Researcher: The target is small archaeal modifier protein 3: MIVVRFFASFRDIVGRKEMDVEYRYGMTVGELLHDLCSASEPLNKACFEDGKLRDYVKLLVNGHNIEFLDGLETVLKDGDVVAVFPPVAGG

The starting design is a 69-residue minibinder: SLEAQRRTVAAFRELIEWMEEQQGTPLRGPFEEWLEENDPADPDAERKFMDLVNRLDLAHMEKKRREAQ

Predicted starting complex, target first:
Amino acid sequence: MIVVRFFASFRDIVGRKEMDVEYRYGMTVGELLHDLCSASEPLNKACFEDGKLRDYVKLLVNGHNIEFLDGLETVLKDGDVVAVFPPVAGG
Amino acid sequence: SLEAQRRTVAAFRELIEWMEEQQGTPLRGPFEEWLEENDPADPDAERKFMDLVNRLDLAHMEKKRREAQ
Repeated sequence: MIVVRFFASFRDIVGRKEMDVEYRYGMTVGELLHDLCSASEPLNKACFEDGKLRDYVKLLVNGHNIEFLDGLETVLKDGDVVAVFPPVAGG
Repeated sequence: SLEAQRRTVAAFRELIEWMEEQQGTPLRGPFEEWLEENDPADPDAERKFMDLVNRLDLAHMEKKRREAQ
């Protein structure tokens, strides 16, 4: 299983703090995000603009920003914890 | 608004605490220092916070690489 952790407004959109997603061998962060977003139109609109990930949406795997891994092509392992962190500024 | 500012700081703190749990490296201290030097109401606060996060994460990953040599 992959554990997905939602922060801030993403938690409100999804209605839960965490969820378990079935691990598939070779699954990437990008594939995970697309799966999550296909299950929730509000989440999709919050993460993507014109098919591109919004600039301030951040993804971390086991506490590490994917920018220091392979980005959306980062390959997940069974038991990984993925955080999805939204834009929070603009009170 | 003070309430929105508090929510922003709470979100920042929660991410830092989660990263600390995942990495096993103390990150709260650097975050509290950052808060003393940065205004969460600043329009650039989120960008500056993510710069902090990236600096802390990179430093930890580089340390781990050296220790694995």

How does it sit?

Modeller: Binder helix 1 lies across the target's strands, over Phe7, Leu60 and Phe85. Helix 3 runs from the target's Val88 loop to its His64 and Phe68. All structures and binding changes here are computed predictions, not observations.

Researcher: In helix 1, Thr8 only grazes target Val88. What is the net effect of T8I on binding?

Modeller: No net effect is predicted. Ile8 rests more fully against Val88, apparently to little benefit, so the start remains our working design.

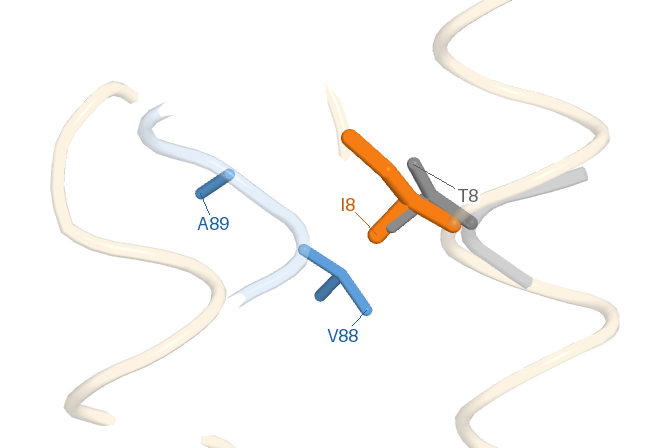
T8I is shown by target Val88 and Ala89, with the old side chain gray, the new one orange and target residues blue. Here and below, any dashes link polar atoms that lie close in one sampled model; the discussion ignores those that don't recur across predictions.

Researcher: Binder Leu15 lies against target Phe7 and Phe85. Which binds more tightly, L15V or the working design?

Modeller: The working design, by prediction. Valine reaches both rings, but contacts with target Arg5, Leu60 and Gly63 are lost elsewhere. The shorter side chain may change how helix 1 settles.

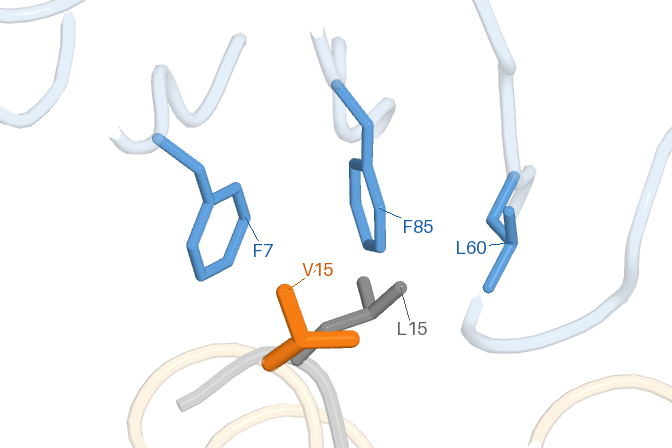
L15V is shown with target Phe7, Leu60 and Phe85.

Researcher: Binder Ala11 touches target Phe85. Does A11D lose or gain affinity?

Modeller: Neither, in the model. Asp11 meets target Ala8 instead, and the binder gives up some contact with target Pro87 and Val88 at no evident cost. Alanine stays.

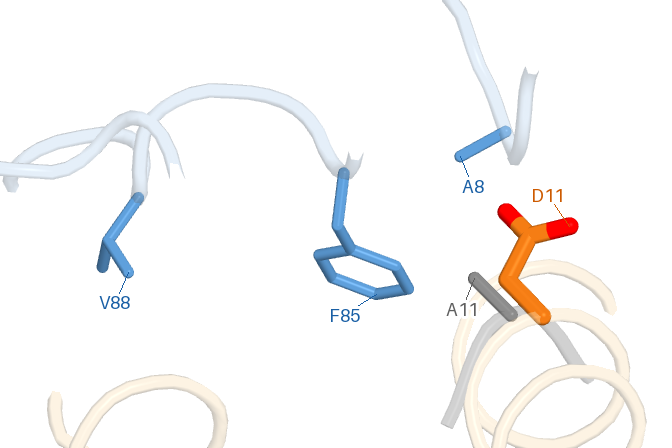
A11D is shown with target Ala8, Phe85 and Val88.

Researcher: In helix 3, Arg47 has no lasting target contact, and Leu58 touches target Phe68. What do R47K and L58Y do together?

Modeller: Predicted binding is about the same, so neither is kept. Lys47 is also unengaged and Tyr58 still meets Phe68, which may be why.

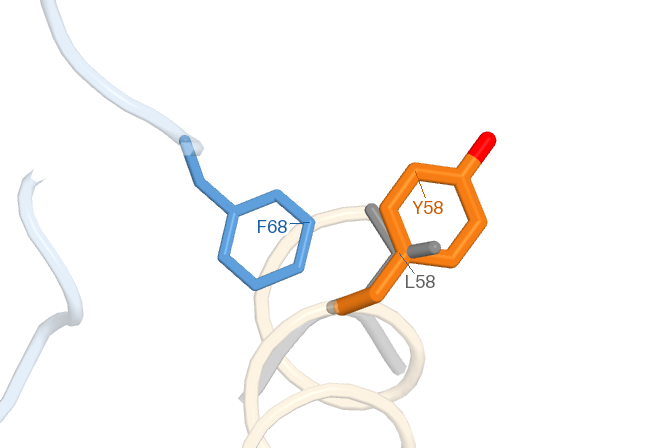
L58Y is shown beside target Phe68.

Researcher: Met50, in helix 3, leans on target Lys58. Is M50W or the working design the tighter binder?

Modeller: M50W, by a large predicted margin, and it becomes the working design. Trp50 keeps Lys58 and adds target Tyr56 and Phe85, so its broad ring probably fills space that methionine leaves open. Binder Thr8, Phe12 and Glu46 also gain contacts.

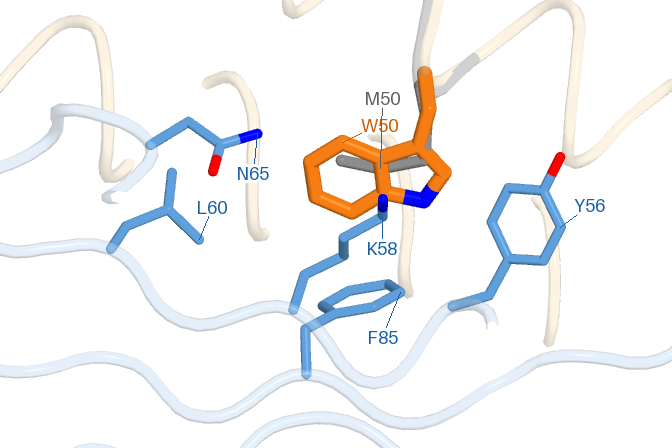
M50W is shown with target Tyr56, Lys58, Leu60, Asn65 and Phe85.

Researcher: Binder Ala11 still touches target Phe85. Does A11D gain or lose affinity in this new setting?

Modeller: Neither is predicted, and it is not kept. Asp11 touches both target Ala8 and Phe85, suggesting room for a small charged group but no reward for it.

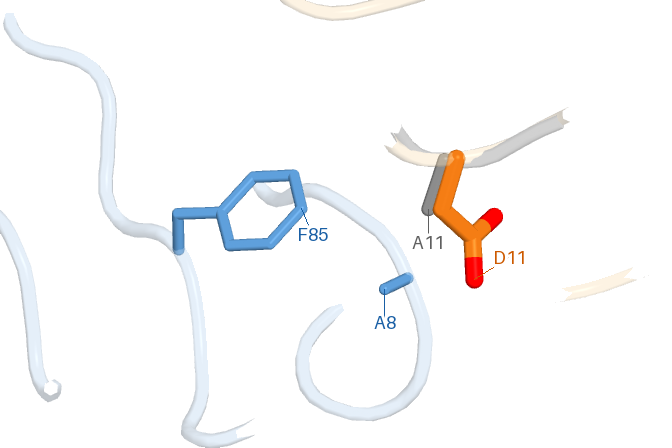
A11D is shown with target Ala8 and Phe85.

Researcher: Met61, late in helix 3, contacts target His64. What is the net effect of M61L?

Modeller: A predicted gain, and it is carried forward. Leu61 meets both target His64 and Phe68, and its branched shape may fit those rings better. Binder Lys64 and Arg65 add hydrogen bonds to target His64 and the Phe68 backbone, respectively.

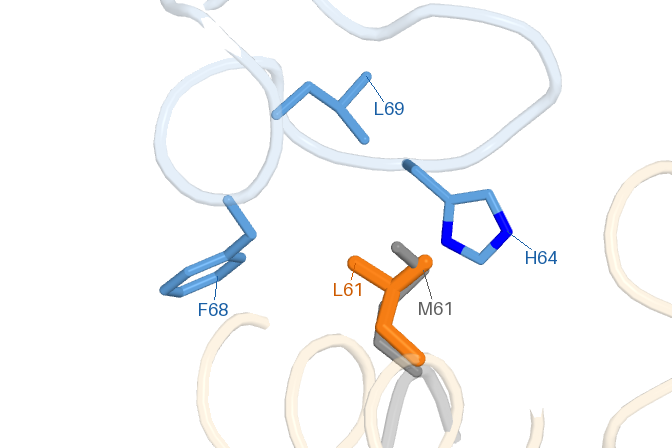
M61L is shown with target His64, Phe68 and Leu69.

Researcher: Trp18, in helix 1, spans target Arg5, Phe7, Leu60, Gly63, Val81 and Ala83. Which binds more tightly, W18V or the working design?

Modeller: The working design is predicted to be far tighter. Val18 retains only Phe7 and is presumably too small to cover this largely hydrophobic patch.

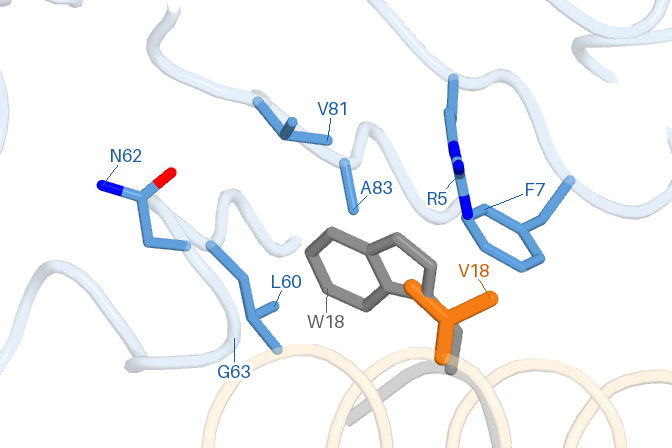
W18V is shown with target Arg5, Phe7, Leu60, Asn62, Gly63, Val81 and Ala83.

Researcher: Binder Met19 rests on target Leu60 and Gly63. Does M19N lose or gain affinity?

Modeller: It loses a great deal of predicted affinity. Asn19 keeps only Gly63, and binder Gln23 loses its hold on target Gly63 and His64. A short polar amide seems a poor partner for Leu60.

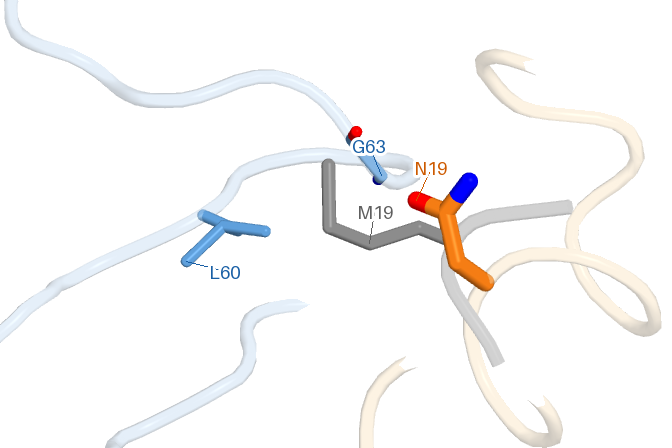
M19N is shown with target Leu60 and Gly63.

Researcher: Asp57, in helix 3, hydrogen-bonds to target His64 and the Asn65 backbone, and touches Phe68. What is the net result of D57L?

Modeller: A loss in modelled binding. Leu57 keeps only the Phe68 contact. Its side chain cannot make either hydrogen bond, which likely explains the cost.

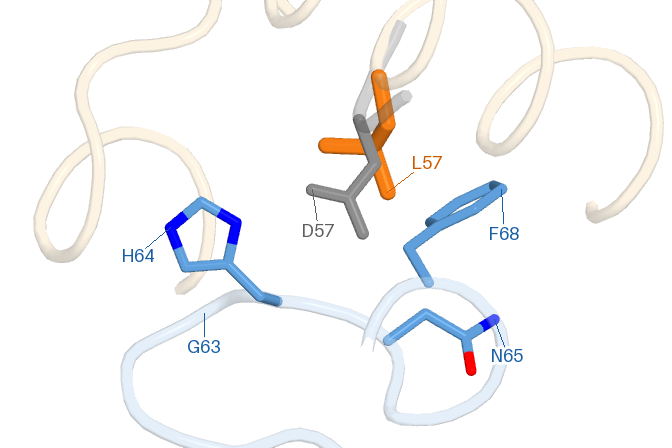
D57L is shown with target Gly63, His64, Asn65 and Phe68.

Researcher: Binder Ala11 meets target Phe85, and binder Met19 meets target Leu60 and Gly63. How does A11L with M19L compare with the working design?

Modeller: The working design is expected to bind far more tightly. Leu11 trades Phe85 for target Ala8 and Val88, while binder Leu19 and Trp18 both lack the Leu60 contact. Either substitution could be responsible.

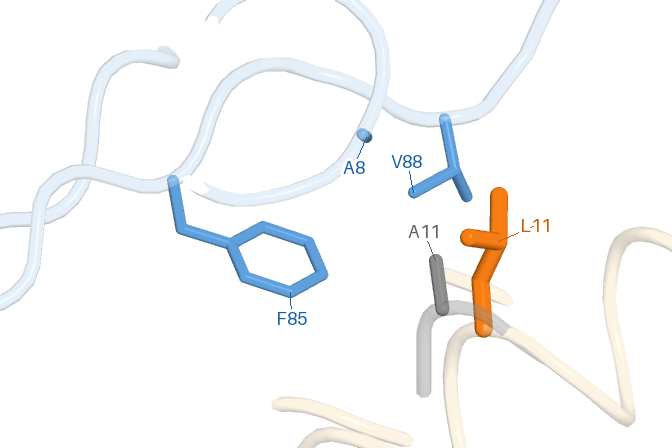
A11L is shown with target Ala8, Phe85 and Val88.

Researcher: Glu46, in helix 3, touches target Tyr56 and Val88 and hydrogen-bonds to the latter's backbone. Does E46V gain or lose affinity?

Modeller: It loses affinity in the prediction. Val46 still touches Val88, but it lacks the hydrogen bond and the reach to Tyr56, which probably matters.

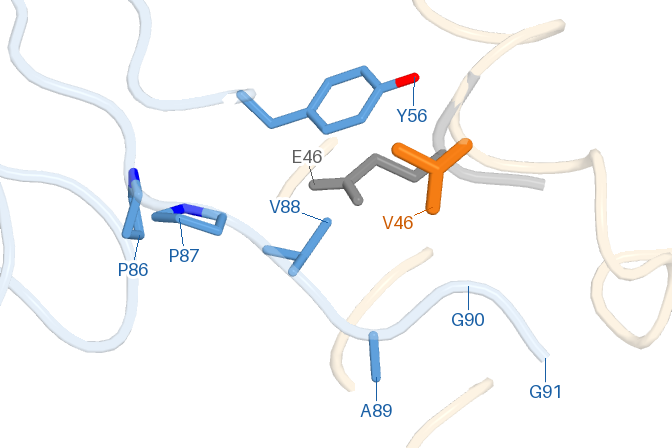
E46V is shown with target Tyr56 and the stretch from Pro86 to Gly91.

Researcher: Binder Ala11 and Leu58 touch target Phe85 and Phe68, respectively. What is the net effect of A11Y with L58Y?

Modeller: A large predicted loss. Tyr58 keeps Phe68, and Tyr11 contacts target Ala8, Phe85, Pro86 and Val88, with a hydrogen bond to the Pro86 backbone. Yet binder Leu15 loses target Phe7, and binder Trp18 loses target Arg5 and Val81. Since L58Y is tolerated in the earlier pair, bulk at position 11 may be displacing helix 1, though no design isolates it.

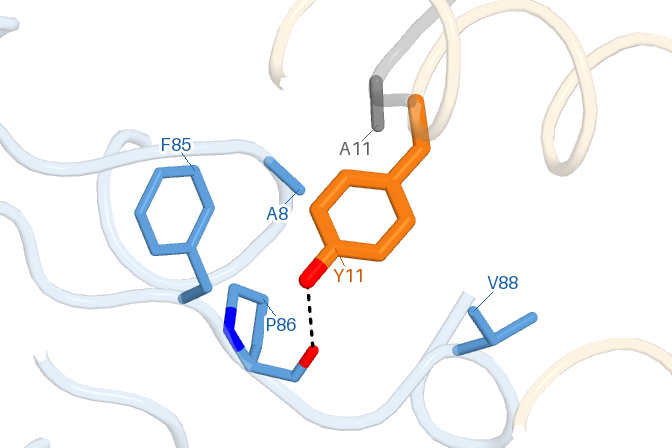
A11Y is shown with target Ala8, Phe85, Pro86 and Val88.

Researcher: Gln23, in helix 1, hydrogen-bonds to the target's Gly63 backbone and touches its His64. Ala45, in helix 3, has no stable contact. Which binds more tightly, Q23L with A45L or the working design?

Modeller: The pair is predicted to, and both are carried forward. Leu23 lies against Gly63 and His64, and binder Trp50 gains target Leu60, although the hydrogen bonds from binder positions 23, 64 and 65 go. Nonpolar packing may outweigh them. Leu45 has no regular target partner but could help indirectly, so the credit belongs to the pair.

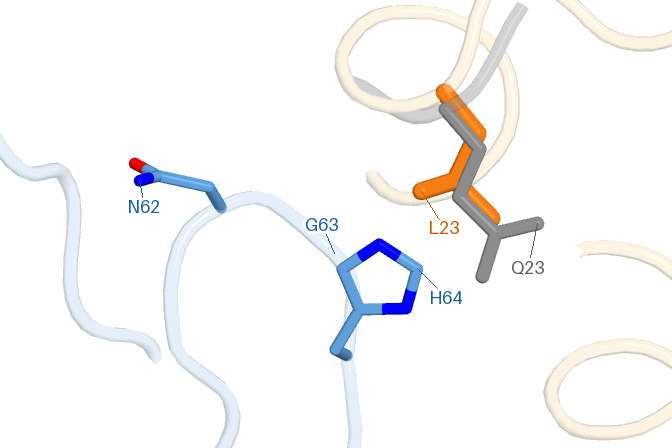
Q23L is shown with target Asn62, Gly63 and His64.

Researcher: Phe12, in helix 1, sits against target Phe85 and Val88. Does F12M lose or gain affinity?

Modeller: Neither, as computed, so phenylalanine stays. Met12 only brushes those residues. A new hydrogen bond from binder Thr8 to the target's Ala89 backbone may compensate.

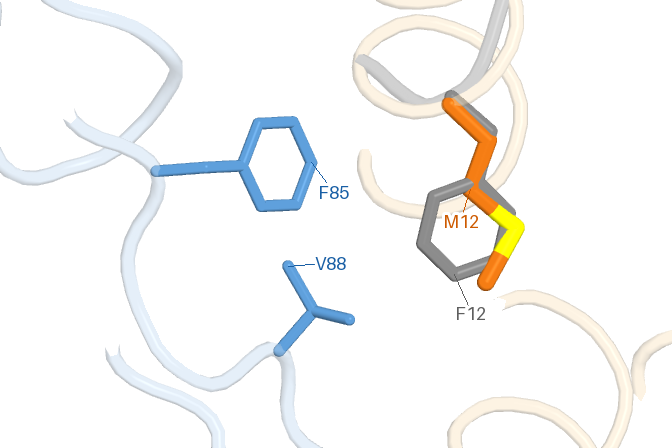
F12M is shown with target Phe85 and Val88.

Researcher: Binder Leu15 contacts target Phe7 and Phe85, and binder Glu46 holds target Tyr56 and Val88. What do L15V and E46R do to binding overall?

Modeller: They cause a large predicted loss. Val15 keeps both rings, while Arg46 touches target Pro87 and Val88 without the backbone hydrogen bond or Tyr56. Binder Ala11 and Phe12 also lose Phe85. L15V is unfavorable alone in the starting design, and replacing the glutamate may add to the damage.

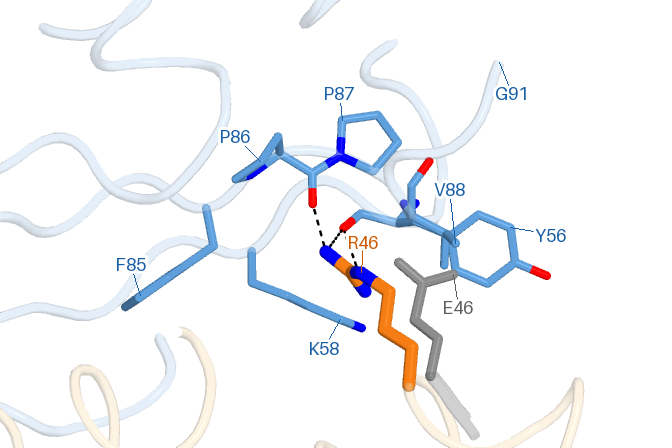
E46R is shown with target Tyr56, Lys58, Phe85, Pro86, Pro87, Val88 and Gly91.

Researcher: Glu14, in helix 1, forms salt bridges with target Arg5 and Arg11 and touches Phe7. Is E14S or the working design tighter?

Modeller: Neither; they look equivalent in the model, and glutamate stays. Ser14 keeps Phe7 but forms no salt bridge. Competition from water may leave those charge pairs worth little.

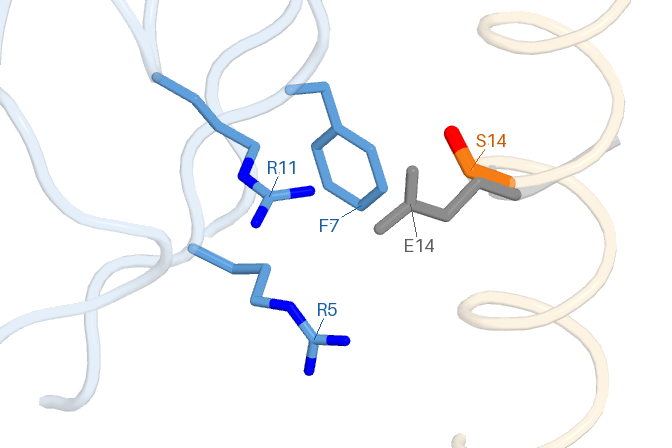
E14S is shown with target Arg5, Phe7 and Arg11.

Researcher: Which design is best overall?

Modeller: The one carrying Q23L, A45L, M50W and M61L. It is predicted to bind far better than the start, with a confidently modelled interface. Its sequence is: SLEAQRRTVAAFRELIEWMEEQLGTPLRGPFEEWLEENDPADPDLERKFWDLVNRLDLAHLEKKRREAQ

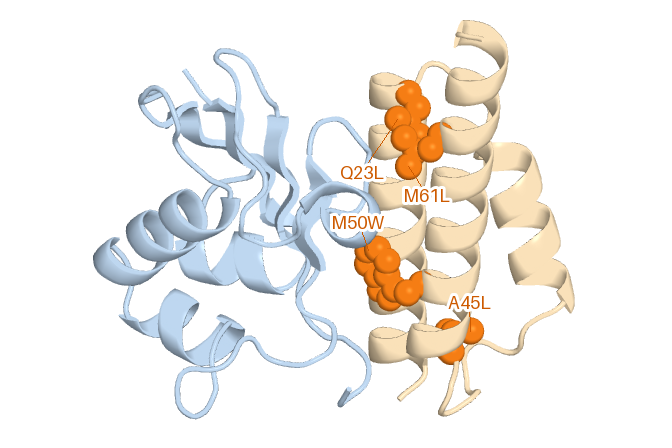
The final complex is shown with the target pale blue, the binder pale orange and the side chains that differ from the start as orange spheres.

Researcher: What does this target want from a binder?

Modeller: The predictions favor large aromatic side chains over the target's strands, at binder Trp18 and Trp50, supported by the hydrophobic reach of Leu15 and Met19. Around target Gly63, His64 and Phe68, they favor binder Leu61, and also Leu23, which is only assessed together with Leu45. Binder Glu46 and Asp57 do better than the nonpolar replacements tried, probably because they hydrogen-bond to the target's loops.

They argue against shortening binder positions 15, 18 or 19, or removing the acids at 46 and 57. Position 11 is safest kept small, although the evidence against bulk comes from paired substitutions. The changes tried at 8, 12 and 14 make little difference, so a visible contact, even a salt bridge, need not add to predicted affinity.